The starting design was a 79-residue helical minibinder, modelled against a group II intron maturase-specific domain-containing protein from Bacillota.

Target sequence: MSLLGVQQIGYGSVSNKAKKAMRQTIRDWRMNWRSNRTLEEIATKVNPVIRGWINYYGRFYKSEMHEVLKHMNRALVRWVQCKYKKLKRHQRCATHWLGKIAKRETKMFTHWQWGITPPTG

Starting binder sequence: MSEEEKEKERDAREARRKMRKYMREAREELREGNAKDARWLMALVYGWANFLESIGRPDRRLLREAFRLHREINRRLAQ

Modelled complex:
């Protein structure tokens, strides 16, 4: 493993403790167990939390917040794979499917509005 | 109470618990001389405060405590 990893502690760095707590919060939402809910219903519940995070530190720590919020997109892809059985074994397709939704409905999730969207292919 | 109201109450209790947890951790970081880390943890506090607002269950007393802690953190960073 490279010693040049992203966990460098230095001038202007985001706390590793805070990043770990944000990632844990995303994991605790258990997106893959919520396939009976729509994306809009999920967004309504998680957006206020994510907006709070972005409002405080997004301007100064964008790259670190980008890293954390990509984890949110990965959780949503797992939701897609659980909701649509034909995509269950096709993570790349599920990611691109979600990316197309994010392009058409960018306002659905706060972090999409902030520019952190899944790739479209 | 309806099932929807019961769910909101459970969610509110959990959000308040999370606010208190991260405020406690921020106070400990401040005590240890880590004011930047304490300030970072306040983002998590305000994430859950925003959630409480979104479900109509704001906790004004707890939020005032969070603002006081945030002011103290900022004072330490200004030194």
């Amino acid at each position: 493993m490279s010693l040049l990893g992203v966990q460098q502690i230095g001038y202007g760095s985001v706390s590793n403790k805070a990043k770990k707590a944000m990632r844990q919060t995303i994991r605790d939402w258990r997106m893959n167990w919520r396939s009976n809910r729509t994306l809009e219903e999920i967004a309504t519940k998680v957006n206020p939390v994510i907006r709070g995070w972005i409002n405080y530190y997004g301007r100064f720590y964008k790259s670190e917040m980008h890293e954390v919020l990509k984890h949110m997109n990965r959780a949503l892809v797992r939701w897609v794979q659980c909701k649509y059985k034909k995509l269950k074994r096709h993570q790349r397709c599920a990611t691109h499917w979600l990316g197309k939704i994010a392009k058409r409905e960018t306002k659905m999730f706060t972090h999409w509005q902030w520019g952190i969207t899944p790739p479209t292919g | 109470m309806s099932e929807e109201e019961k769910e909101k109450e459970r969610d509110a209790r959990e959000a308040r618990r999370k606010m208190r947890k991260y405020m406690r951790e921020a106070r400990e970081e401040l005590r240890e001389g880590n004011a930047k880390d304490a300030r970072w943890l306040m983002a998590l506090v305000y994430g859950w405060a925003n959630f409480l607002e979104s479900i109509g269950r704001p906790d004004r007393r707890l939020l005032r405590e969070a603002f006081r802690l945030h002011r103290e953190i900022n004072r330490r960073l200004a030194q």

The binder's second helix supplied most of the interface, lying across a largely helical face of the target. Its W40 sat among the target's V14, S15, A18, Y57 and Y61, and its L44 against A21, M22 and W53. Further along, binder residues W48, N50, F51 and S54 covered the area around target P48 and V49. From the first helix, E7 formed salt bridges with target R37 and K45, D11 with K45, and E29 with K17. Binder Y46 and the third helix's H70 both rested on target Y56.

All structures and binding effects described here were computed, and none was measured. Each round made one swap in the binder and compared it with the reference, the best design up to then.

## Round 1: D11->W

With D11->W in the first helix, predicted affinity was lower. The aspartate had formed a salt bridge with target K45, which a neutral tryptophan cannot do. That loss may explain the result, though the variant could not be placed reliably.

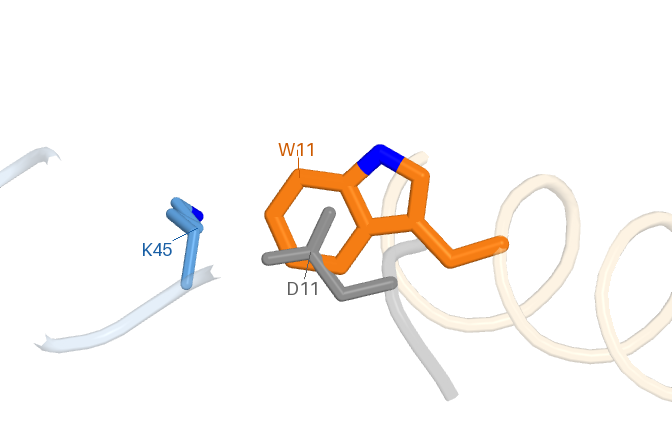
D11->W beside target K45, with the old side chain gray, the new one orange and target residues blue. These views use one predicted model apiece and draw its polar contacts as dashes; a bond that most other predictions lack is treated as absent in the text.

## Round 2: G47->W

The second-helix swap G47->W lowered predicted affinity. The glycine had only grazed target P48, V49, G52 and W53. The variant's pose was uncertain, but a large indole ring probably had no room where the helices came so close.

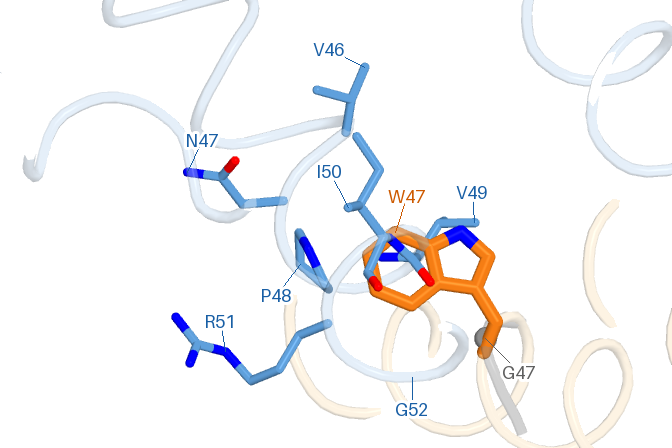
G47->W, laid onto the earlier design's pose, with the target stretch from V46 to G52.

## Round 3: E7->L

E7->L gave a lower predicted affinity than the reference. Leucine cannot replace the glutamate's salt bridges to target R37 and K45. No dependable pose emerged, but as in round 1, this basic patch seemed to prefer an acidic partner.

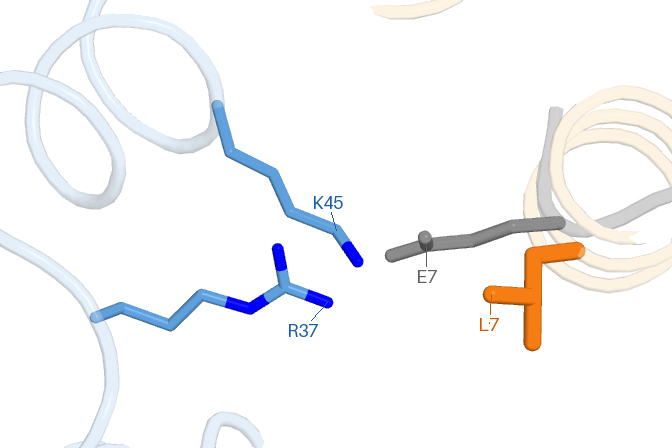
E7->L with target R37 and K45.

## Round 4: L44->V

After L44->V, predicted affinity was about the same, and the starting design remained the reference. Leucine had nestled against target A21, M22 and W53. Valine is shorter but still hydrophobic, which may have sufficed, although its placement was too uncertain to tell.

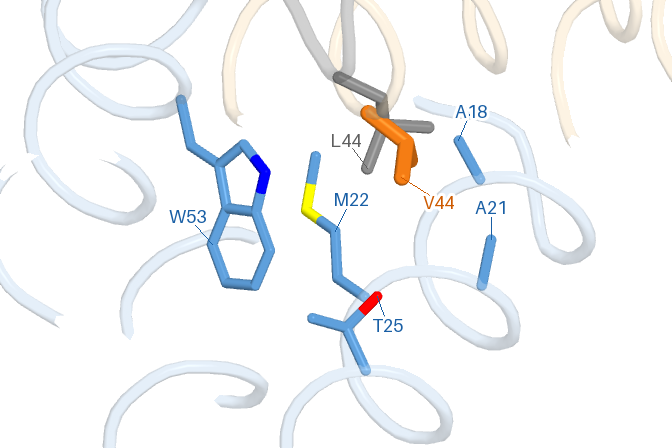
L44->V with target A18, A21, M22, T25 and W53.

## Round 5: L41->W

L41->W raised predicted affinity and became the reference. Leucine had just brushed target A18, whereas tryptophan lay against K17, A18 and A21, plausibly because small alanines leave space for a broad ring. Nearby, binder W40 traded target V14 for K19 and E64, while binder Y22 lost A21 and binder E29 lost its salt bridge to K17.

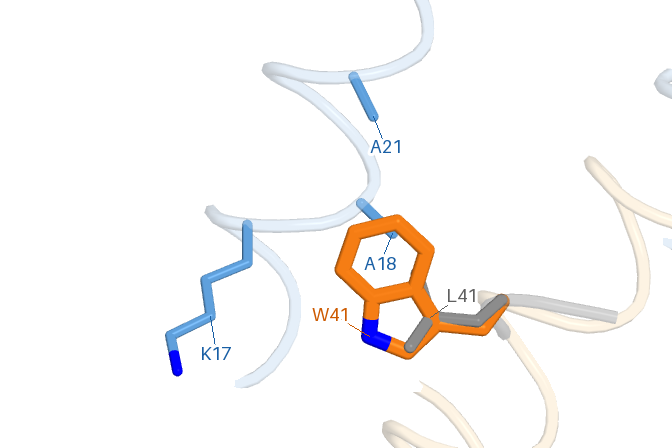
L41->W with target K17, A18 and A21.

## Round 6: E29->D

Shortening a first-helix acid with E29->D left predicted affinity lower. The glutamate now only skimmed target K17, and the aspartate made no lasting contact with the target. So small a change in contacts does not readily explain the drop.

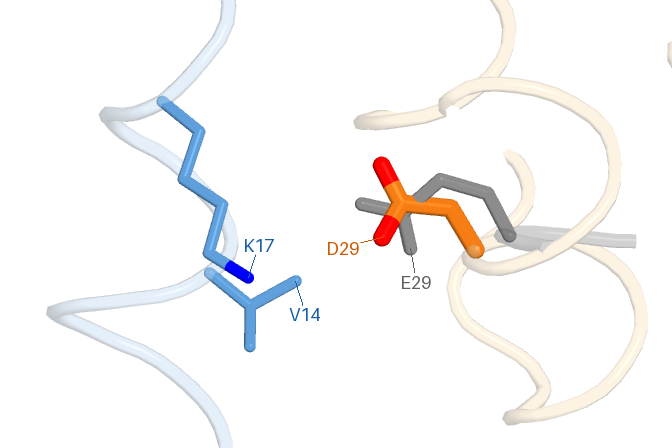
E29->D with target V14 and K17.

## Round 7: K36->M

For K36->M, in the second helix, predicted affinity was lower. The lysine had lightly touched target Y11 and Y61. Methionine offers similar length without a polar tip, but with the variant's pose unresolved, the cause remained unclear.

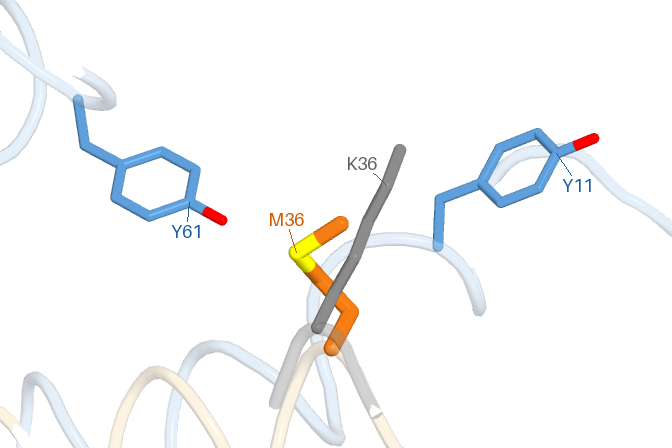
K36->M with target Y11 and Y61.

## Round 8: E29->W

E29->W made predicted affinity far lower. The glutamate's contact with target K17 had been marginal, so losing it seems an insufficient explanation. A bulky ring may have disturbed this edge of the interface, but there was no trustworthy pose to confirm that.

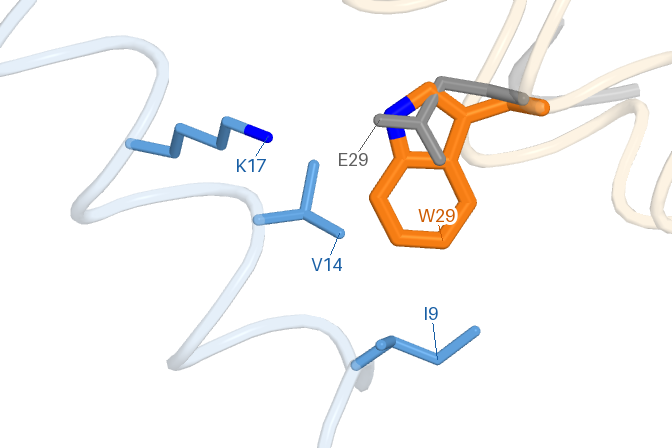
E29->W with target I9, V14 and K17.

## Round 9: N50->H

When N50->H was tried, predicted affinity came out lower. The asparagine had leaned on target P48 and hydrogen-bonded to its backbone. Histidine's larger, stiffer ring may not reproduce that geometry, though its position could not be established.

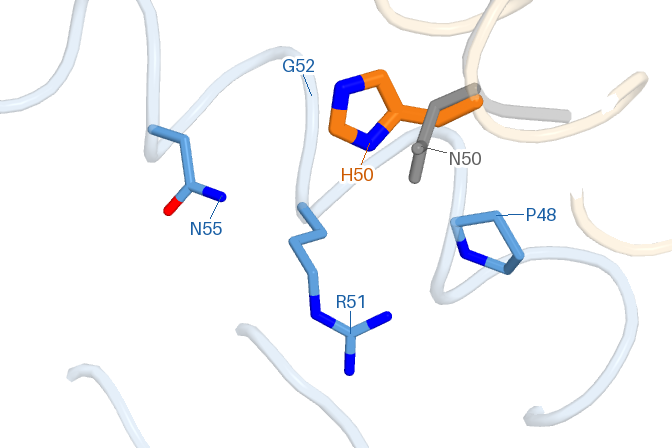
N50->H with target P48, R51, G52 and N55.

## Round 10: S54->D

S54->D reduced predicted affinity. The small serine had fitted against target P48. Holding a charged carboxylate against a nonpolar proline could be costly, a tentative reading because the variant's pose was unreliable.

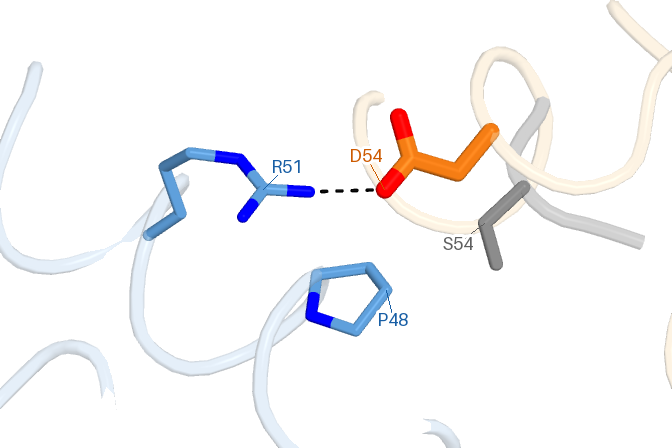
S54->D with target P48 and R51.

## Round 11: W40->R

With W40->R, predicted affinity was far higher, and this design became the reference, carrying W41 along. Tryptophan had contacted target A18, K19, M22, Y57 and E64. Arginine instead lay along N16, Y57 and Y61, hydrogen-bonded to Y57 and formed a salt bridge with E64. It probably suited the site by offering both a long surface for the tyrosines and a positive tip for the acid.

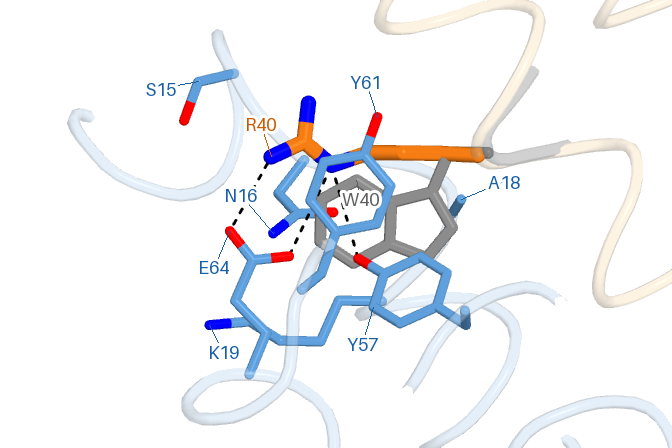
W40->R with target S15, N16, A18, K19, Y57, Y61 and E64.

## Round 12: R40->D

Reversing the charge with R40->D lowered predicted affinity. Aspartate touched target V14, S15 and Y57, hydrogen-bonding to Y57 and the S15 backbone, but lacked arginine's contacts with Y61 and E64. Elsewhere, binder E29 regained its salt bridge to target K17, binder K36 bonded to the target's S13 backbone, and binder W41 left target A18. The new polar contacts apparently could not replace arginine's reach and charge, so R40 stayed.

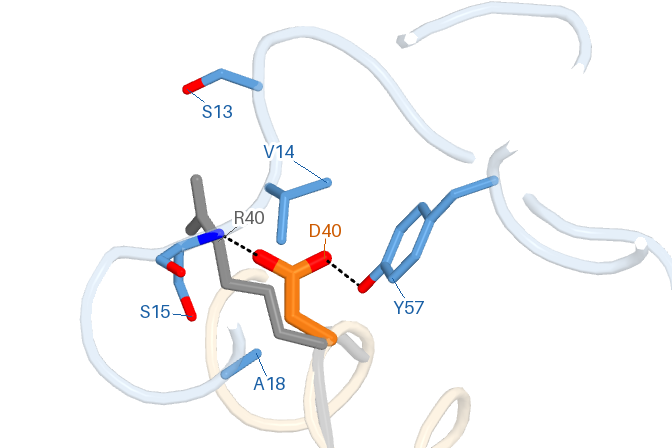
R40->D, with the old binder laid onto the new pose, beside target S13, V14, S15, A18 and Y57.

## Round 13: E29->D

E29->D, now in the R40 background, left predicted affinity essentially unchanged and was not kept. Again a faint contact with target K17 gave way to nothing persistent. The contacts do not show why this swap had been costly in round 6 and was neutral here.

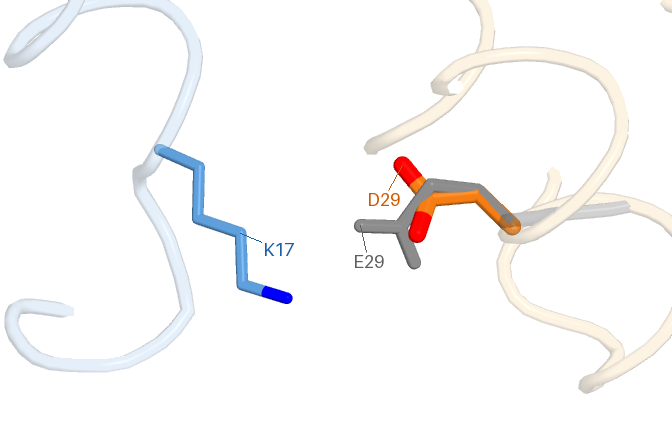
E29->D with target K17.

## Round 14: W41->L

The reversion W41->L made little difference to predicted affinity, so the reference kept W41. Leucine touched target K17 and A18 but not A21. Binder Y22 recovered A21 and binder E29 its salt bridge to K17, while binder R40 lost its hydrogen bond to target Y57. These exchanges may have balanced out, and tryptophan's earlier advantage appeared to depend on its surroundings.

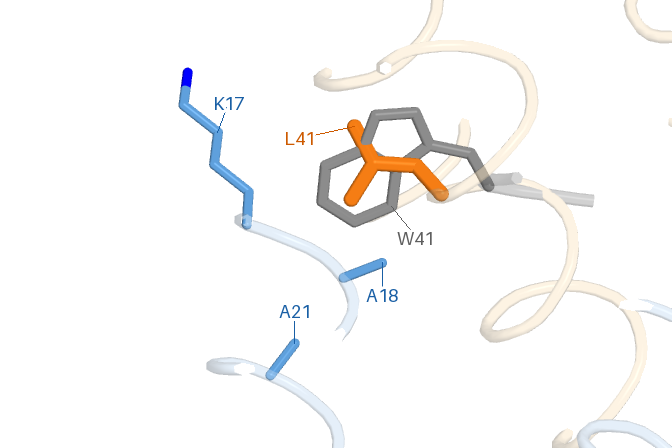
W41->L with target K17, A18 and A21.

## Round 15: Y46->W

Predicted affinity after Y46->W was roughly level with the reference, which retained its tyrosine. Both rings rested against target Y56, suggesting that either aromatic served and extra size added little.

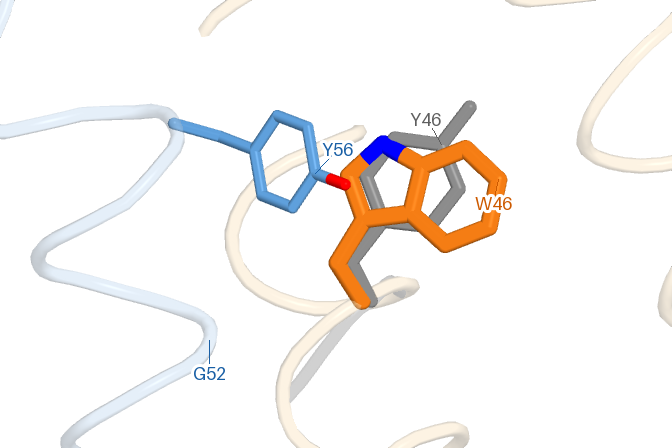
Y46->W with target G52 and Y56.

## Round 16: F51->L

F51->L neither raised nor lowered predicted affinity appreciably, and F51 was retained. Leucine touched target V49 just as phenylalanine had, so this spot seemed to need a hydrophobic group more than an aromatic one.

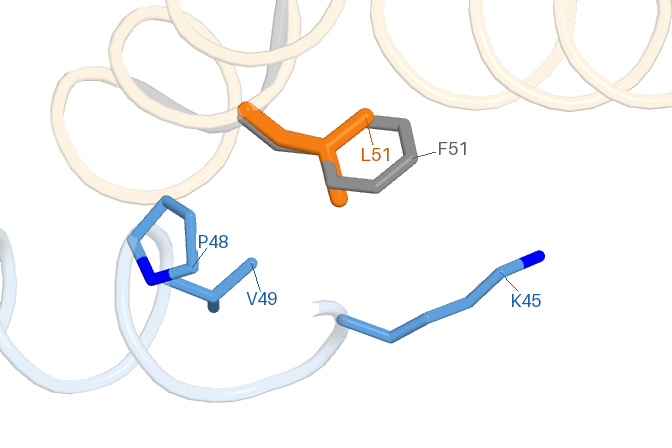
F51->L with target K45, P48 and V49.

## Round 17: K36->E

K36->E gave higher predicted affinity and became the reference. Lysine had by now formed a hydrogen bond to target Y61 through its backbone. Glutamate kept it and added a side-chain bond to Y61, although binder R40 lost its bond to target Y57. A carboxylate can accept a hydrogen bond from a tyrosine hydroxyl, which may explain why it outperformed lysine when methionine had not.

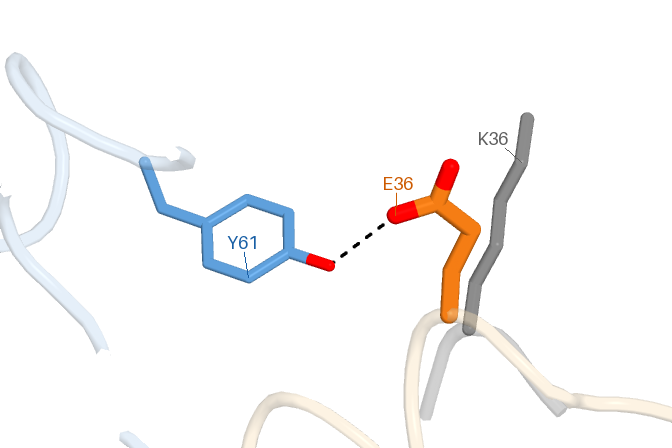
K36->E with target Y61.

## The resulting design and the target's preferences

The best design overall combined L41->W, W40->R and K36->E. Its predicted affinity was far higher than that of the start, and its interface was modelled with confidence.

Final binder sequence: MSEEEKEKERDAREARRKMRKYMREAREELREGNAEDARRWMALVYGWANFLESIGRPDRRLLREAFRLHREINRRLAQ

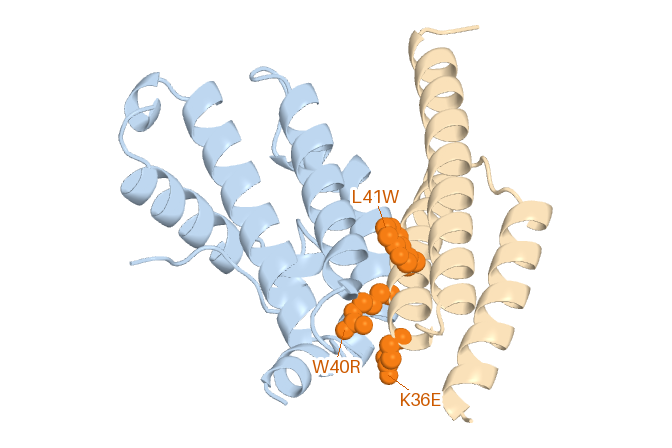
The whole final complex, with the target pale blue, the binder pale orange and side chains that differ from the start as orange spheres.

The predictions favor a second helix that meets the target's Y57, Y61 and E64 with well-placed polar groups. Arginine at binder position 40 brought the largest predicted gain, and both tryptophan and aspartate fared worse there. Binder position 36 did best with glutamate, a hydrogen-bond partner for target Y61.

The hydrophobic contacts looked more forgiving. The binder tolerated tryptophan or leucine at 41 once R40 was present, tyrosine or tryptophan at 46 against target Y56, and phenylalanine or leucine at 51 against target V49. Valine could stand in for leucine at 44, with less structural certainty.

The predictions also favor keeping binder E7 and D11 acidic opposite target K45, and keeping the compact G47, N50 and S54 near target P48. They argue against hydrophobic replacements for those acids, methionine at 36, added bulk at 47 or 50, aspartate at 54, and especially tryptophan at binder position 29.